Client: What surface of the target does this nanobody cover?

Consultant: It covers a face of strands and adjoining loops on an S1 motif domain-containing protein from Actinomycetes, where exposed hydrophobic side chains lie beside arginines and acidic residues. All structures and binding effects here are computed, not measured.

Client: The target sequence is: MSENSSWPQFVAAHAEGGVLDGVVARVLPFGAFVEVAPGIHGLLVTGAAEVPEAGTRLPVRIERIDVERRRFSLVKA

The starting nanobody is: QWQLVESGGGLVQAGGSLRLSCTASGFTLSYRDVAWYRQTAGNEREWVAFISDLGNTAYAKSVKGRFTISRDNAKNTVYLQMNSLKPEDTAVYYCATFDFVGDELTPSHWGQGTPVTVSS

Computed backbone of the complex, before any changes:
């Protein structure tokens, strides 16, 4: 049972912004699209010099959740 | 129809400044990530600057410290302030939106571009 794979359950479990174990799914020039649960991704904005490679595991923290738009911002923990 | 329109380009001497604007029509920029890219002839578009819907910014190494991206949601506009311009900044500048709801990670809409020429 993957209760963290759906958006409402993920938001409820992590509304307080704890540290998550993320995996870089896609690399962008300005950061990375990071998977924090199956099918749940957020955007890590880093800058060109600090972009992690795809597949990198790293601790992240949710900076902001826009529940209406289902949008996350992440920071390195 | 969703459109992005860049403006503010032109000819400027090295060391000078320009402010580019990217205005959306048909949709709002207030909950979208926006980036500036630039392109010289025969090359792919190169990312320049990024601003998230929440105001987080990032810059390419070649422009960090000289360029500033900002947004004015009341005007549905994103700006690129370009200072200390160099001849290598000569390019056509494009703004683009991202929509990463779901699995879309590439720019979804592009403007038509505004040319910038920096003379030595």
């Amino acid at each position: 049972m993957s209760e963290n794979s759906s958006w409402p359950q993920f938001v409820a479990a992590h509304a307080e912004g704890g540290v998550l174990d993320g995996v870089v799914a896609r690399v962008l020039p300005f950061g990375a699209f990071v998977e924090v649960a199956p099918g749940i991704h957020g955007l890590l904005v880093t800058g060109a010099a600090e972009v992690p490679e795809a597949g990198t595991r790293l601790p992240v923290r949710i900076e902001r959740i826009d529940v209406e738009r289902r949008r996350f911002s992440l920071v390195k923990a | 129809q969703w459109q992005l329109v860049e403006s503010g380009g032109g000819l400027v001497q090295a060391g000078g400044s320009l402010r580019l604007s990217c205005t959306a029509s048909g949709f709002t920029l207030s909950y979208r990530d926006v980036a500036w890219y630039r392109q010289t002839a025969g090359n792919e578009r190169e990312w320049v600057a990024f601003i998230s819907d929440l105001g987080n910014t990032a810059y390419a190494k070649s422009v960090k410290g000289r360029f500033t991206i900002s947004r004015d949601n009341a005007k549905n506009t994103v700006y690129l302030q370009m200072n200390s311009l160099k001849p290598e900044d000569t390019a056509v500048y494009y703004c683009a939106t991202f929509d990463f709801v779901g699995d879309e990670l590439t720019p979804s809409h592009w403007g038509q571009g505004t040319p910038v020429t920096v003379s030595s």

Numbering runs sequentially along each chain, without an antibody scheme. How does predicted affinity change with T57P, in the binder's CDR2?

Consultant: It rises, and this candidate becomes the baseline, the design that further substitutions build on. Threonine and proline both merely graze target V45. Elsewhere, binder Y59 gains a backbone-to-backbone hydrogen bond with target A48, and CDR3 gains packing, so proline may help by restraining the backbone.

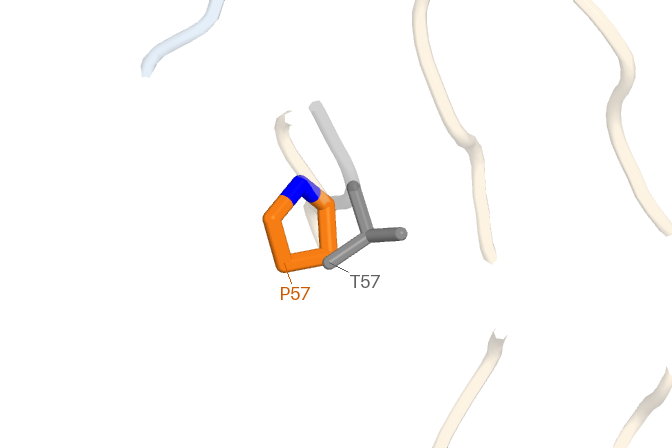
T57P is shown with the old side chain gray and the new one orange; target residues, blue in close-ups, are too distant to appear here. The close-ups each come from a single predicted structure, whose polar contacts are dashed; the text goes by what most predictions agree on, which may be fewer bonds.

Client: Where does a candidate with D33P in CDR1 and F100Y, D103N and L105M in CDR3 rank?

Consultant: Above the baseline in predicted binding, so all four are kept. P33 gives up a salt bridge to target R71, but Y100 and binder Y31 gain backbone hydrogen bonds to that arginine. N103 adds one to target R26, while M105 trades target L28 for F33 in the hydrophobic patch. No single substitution can take the credit from this comparison.

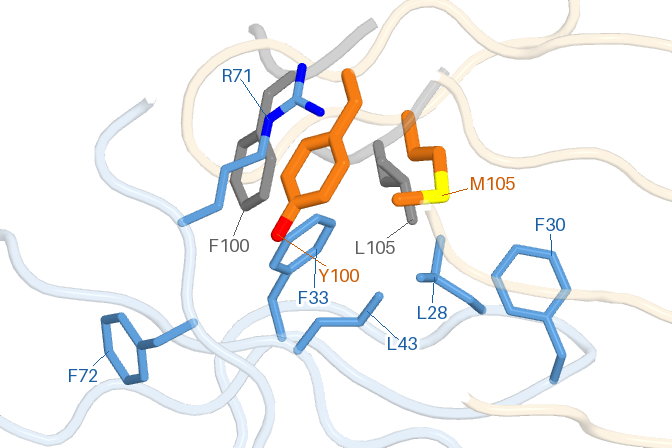
L105M and F100Y are shown with target L28, F30, F33, L43 and R71.

Client: Would F50I and A58M in CDR2, with N103I and E104S, make a stronger or weaker binder?

Consultant: A far weaker one, by prediction. In the baseline, F50 rests against target F30, L43 and V45, A58 lies at that patch's edge, and N103 and E104 make polar bonds to target R26. The candidate cannot be placed reliably, so disruption of those contacts is only an inference.

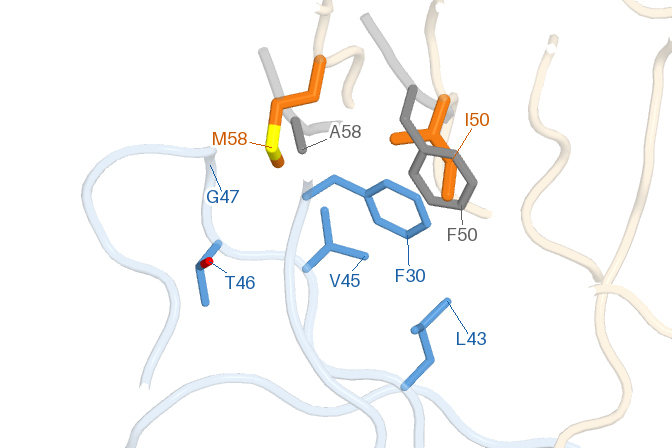
A58M and F50I are shown with target F30, L43, V45, T46 and G47.

Client: Does E104R alone leave binding intact?

Consultant: No, it is predicted to impair binding. A salt bridge with target R26 gives way to two neighbouring positive charges, and binder Y100 loses its backbone hydrogen bond to target R71. Losing those bonds plausibly explains the cost in this baseline.

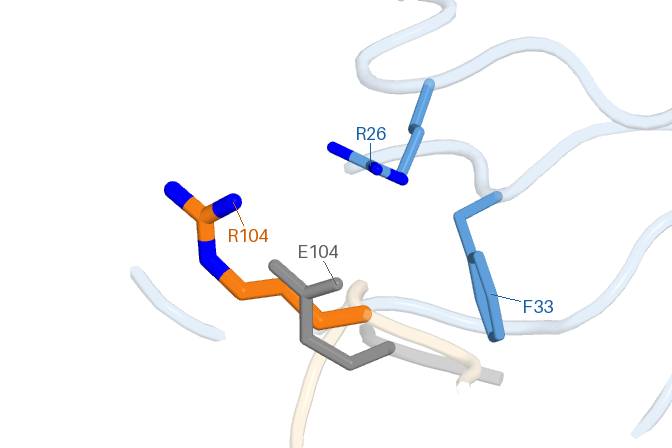
E104R is shown with target R26 and F33.

Client: Will the target be held less tightly after L54D, N103Y and M105I?

Consultant: Yes, far less tightly in the model. In CDR2, D54 gains a hydrogen bond to target S73 but loses leucine's packing against target F72 and its backbone bond to R64. Y103 bonds to target H41 instead of R26, and I105 exchanges target L43 for L28. Putting a charge at a packing position may be costly, though the effects are not separated.

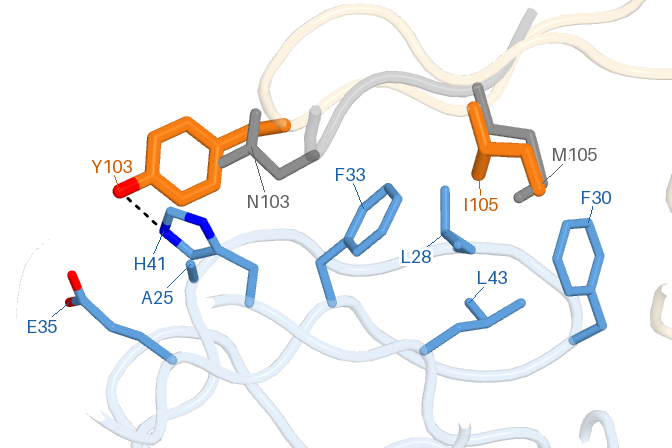
N103Y and M105I are shown with target A25, L28, F30, F33, H41 and L43.

Client: What happens to predicted affinity on reverting Y100F?

Consultant: It falls sharply. Y100 lies against target F33 and R71 and makes a backbone hydrogen bond to the latter; with phenylalanine, no dependable binding arrangement emerges. Only a hydroxyl is removed, suggesting that this group matters greatly in the current baseline.

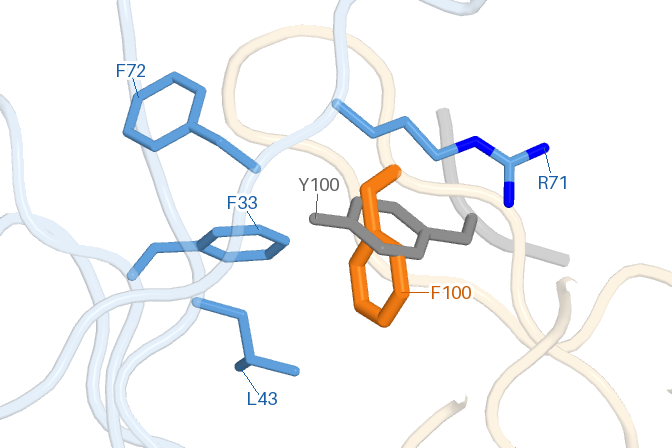
Y100F is shown with target F33, L43, R71 and F72.

Client: How should L54F rank against the baseline?

Consultant: Far above it in predicted binding, and it becomes the new baseline. Phenylalanine keeps leucine's backbone bond to target R64 and its packing against R64 and F72, then also reaches target I65, D66, R71 and S73. The broad, flat ring appears to cover these strands more fully. Binder D99 also gains a salt bridge to target R71.

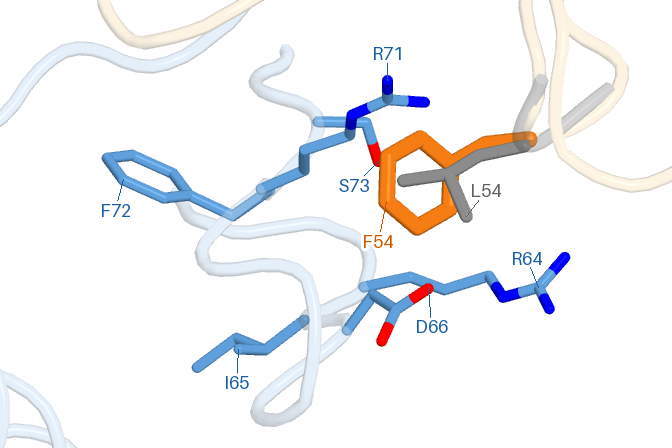
L54F is shown with target R64, I65, D66, R71, F72 and S73.

Client: Would you call a candidate with P33D, F54S, N103Y and M105F stronger or weaker?

Consultant: Much weaker, as computed. S54 hydrogen-bonds to target E63 but surrenders most of the ring's packing, and D33 does not recover its old salt bridge. Y103 loses target F33, while F105 still covers the hydrophobic patch. Binder Y31 and D99 also lose their bonds to target R71. The missing ring is a likely contributor.

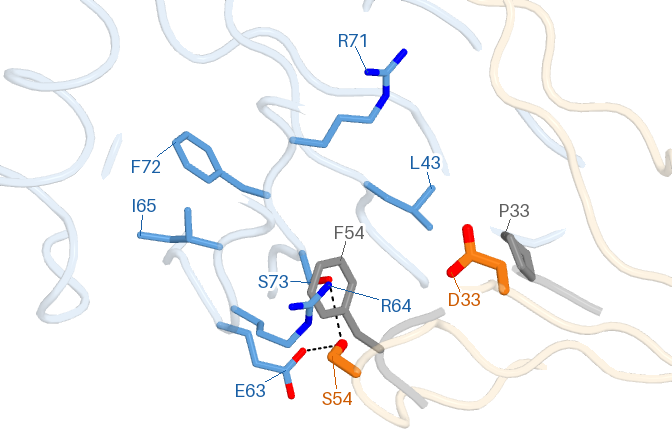
F54S and P33D are shown with target L43, E63, R64, R71 and F72.

Client: Is binding preserved with T28P in CDR1?

Consultant: Yes, predicted binding is essentially untouched. Neither side chain makes lasting contact with the target, which fits the lack of effect. The baseline keeps T28.

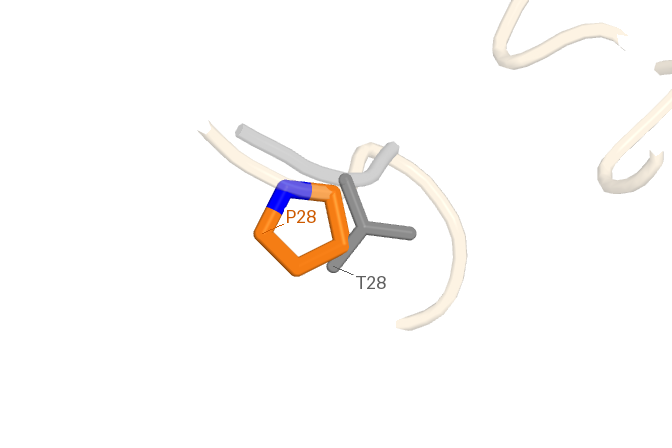
T28P is shown with no target residue near enough to draw.

Client: Do T28S, Y31F, P57T and N103D together loosen the hold on the target?

Consultant: Yes, a looser hold is expected. Positions 28 and 57 still contribute little direct contact, and F31 retains tyrosine's interactions with target R69 and R71. D103 keeps its packing but loses hydrogen bonds to target R26 and H41. Binder Y59, D99 and Y100 lose polar bonds too, so the cost may be spread across the interface.

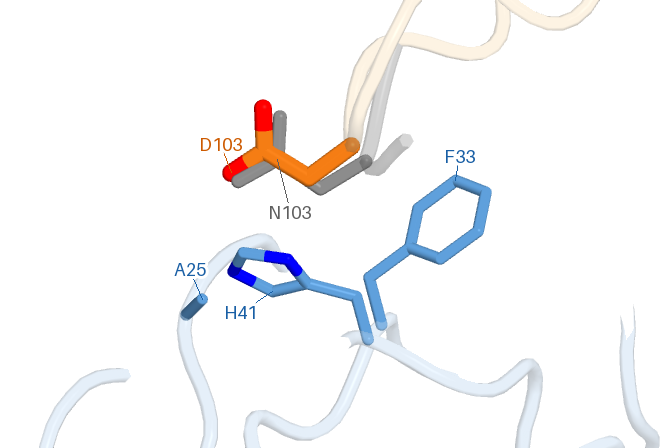
N103D is shown with target A25, F33 and H41.

Client: Describe the change in predicted affinity from D53T in CDR2.

Consultant: It falls. D53 forms a salt bridge with target R71, whereas neutral threonine only brushes it. Binder D99 loses its bridge to the same arginine, suggesting that R71 is best met with negative charge here.

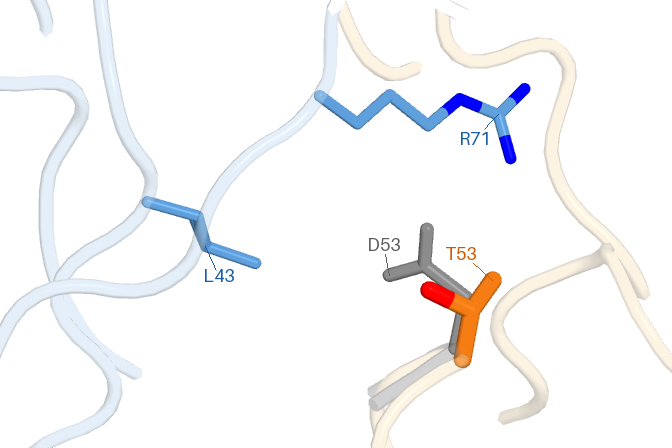
D53T is shown with target L43 and R71.

Client: Where would you place Y100H relative to the baseline?

Consultant: Far below it in modelled binding. Histidine still lies against target F33 and R71, but a different hydrogen bond to R71 replaces the backbone one. Binder D99, N103 and M105 lose interactions as well. The shorter ring may fail to seat CDR3 as tyrosine does.

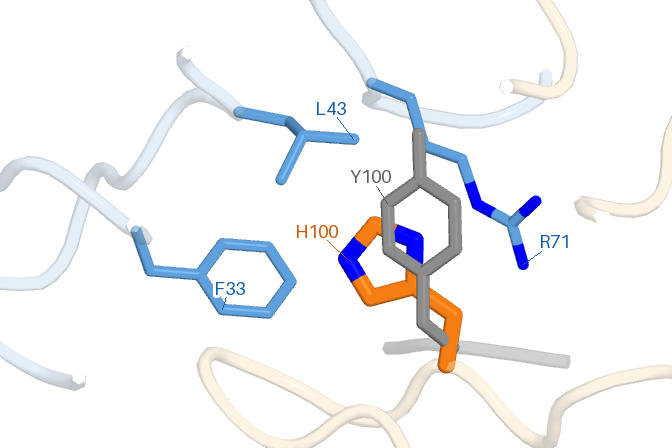
Y100H is shown with target F33, L43 and R71.

Client: Is the binder stronger or weaker with S30R and R32Y in CDR1, plus N103D?

Consultant: It is predicted to be weaker. Neither CDR1 position steadily engages the target, before or after. D103 gains a salt bridge to target R26 but loses asparagine's hydrogen bonds to R26 and H41, while binder D99 and Y100 lose bonds to target R71. The new charge pair apparently does not compensate.

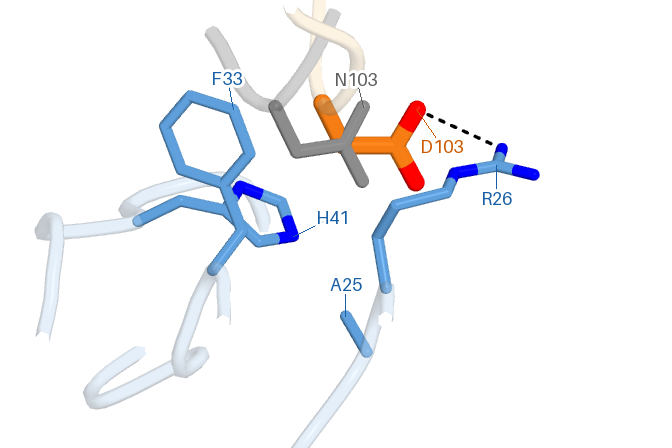
N103D is shown with target A25, R26, F33 and H41.

Client: Do P33D, F54S, M105F and T106G leave binding intact?

Consultant: No, predicted binding suffers badly, and the modelled complex is too uncertain to read. Binder P33 and T106 have no persistent target contacts in the baseline, whereas F54 and M105 are well packed. Removing the F54 ring is again a suspect, and glycine might also loosen CDR3.

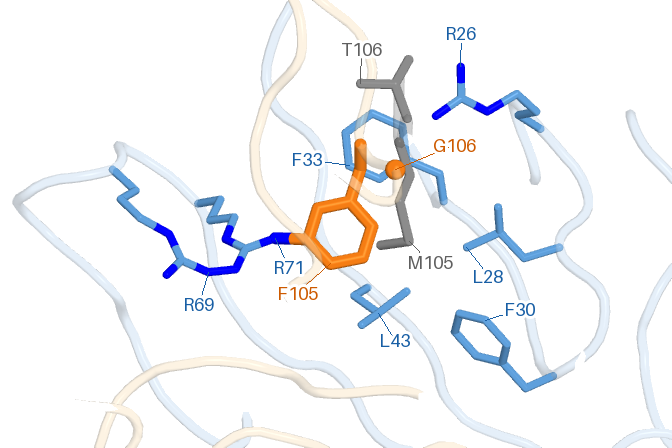
M105F and T106G are shown with target R26, L28, F30, F33 and L43.

Client: Will the target be bound less tightly after N56L in CDR2?

Consultant: Yes, less tightly according to the prediction. Leucine keeps contact with target V45 and lies against target E63, but cannot donate asparagine's hydrogen bond to that carboxylate. Binder D99 also loses its salt bridge. This spot seems to suit a polar side chain.

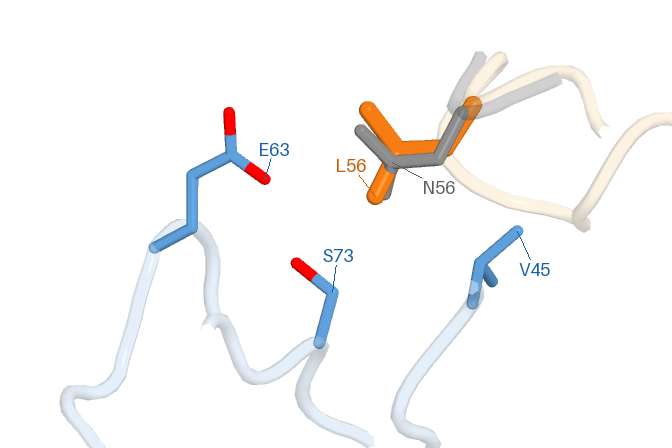
N56L is shown with target V45, E63 and S73.

Client: How does predicted affinity respond to F50I, F54L and Y59Q?

Consultant: It drops steeply. I50 keeps target F30 but loses V45. L54 loses target I65 and R71, along with the backbone bond to R64. Q59 only skims target G47, without the backbone pairing to A48. Removing these aromatics together probably unsettles CDR2, though their individual shares are unknown.

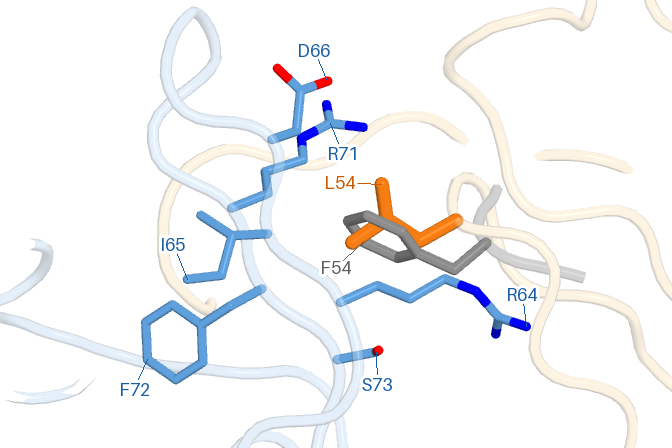
F54L is shown with target R64, I65, D66, R71, F72 and S73.

Client: How does a candidate with F98L, E104R and P107I, all in CDR3, rank?

Consultant: Above the baseline in predicted binding, so all three carry forward. L98 lightly touches target F30, where F98 has no steady contact, and position 107 stays unengaged. R104 lies against target R26 despite their like charges. E104 has no salt bridge in this baseline, so replacing it may cost less than before. Still, the contacts do not clearly explain the gain.

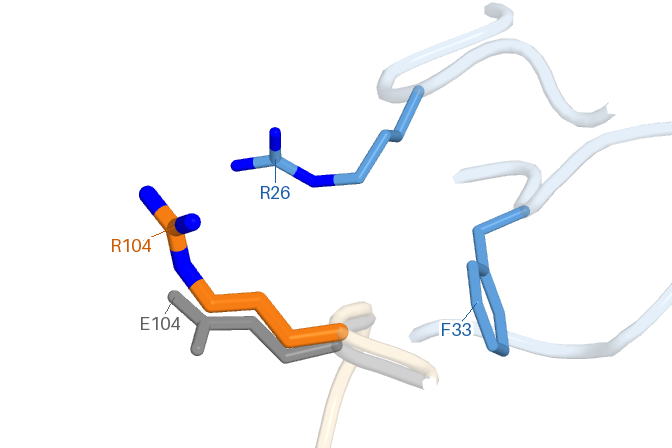
E104R is shown with target R26 and F33.

Client: Would S52T in CDR2 give a stronger or weaker binder?

Consultant: A weaker one is predicted, so S52 stays. Both side chains only graze target L43 and V45, but binder F50 loses its packing against V45. The extra methyl group may disturb that neighbouring ring.

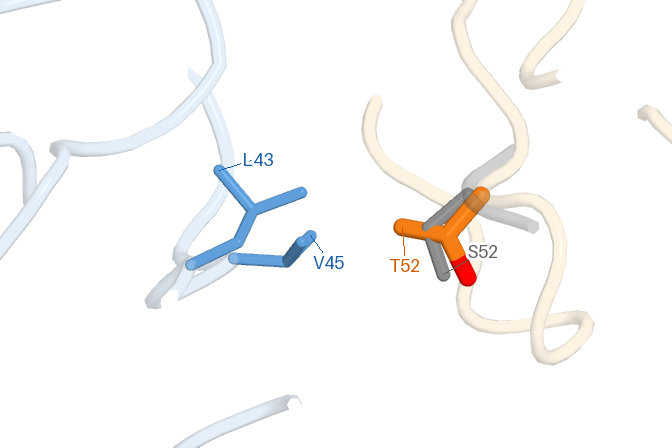
S52T is shown with target L43 and V45.

Client: Which design comes out best overall?

Consultant: The one carrying D33P, L54F, T57P, F98L, F100Y, D103N, E104R, L105M and P107I. Its predicted binding is far better than the starting nanobody's, and its interface is modelled with confidence.

Its sequence is: QWQLVESGGGLVQAGGSLRLSCTASGFTLSYRPVAWYRQTAGNEREWVAFISDFGNPAYAKSVKGRFTISRDNAKNTVYLQMNSLKPEDTAVYYCATLDYVGNRMTISHWGQGTPVTVSS

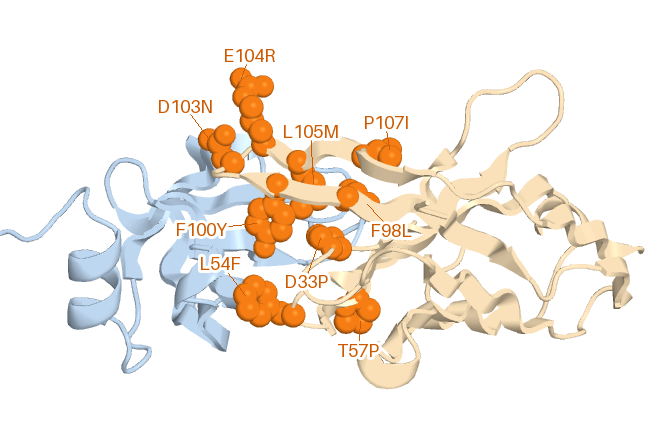
The whole final complex is shown with the target pale blue, the binder pale orange and side chains that differ from the start as orange spheres.

Client: What does this target want from a binder?

Consultant: The predictions most clearly favor phenylalanine at binder position 54, spread over the strands around target R64 and F72, and tyrosine at 100, against target F33 and R71. They also favor an acid at 53 facing target R71, a hydrogen-bond donor at 56 facing target E63, and a small serine at 52. Evidence from combined substitutions is less direct, but supports binder F50 and M105 on the hydrophobic patch around target F30, and a neutral amide at 103 beside target R26 and H41.

They argue against small or charged residues at binder position 54, phenylalanine or histidine at 100, and changes that cost the bonds to target R71. Avoid judging by charge pairing alone near target R26, where the predicted result depends on the accompanying residues.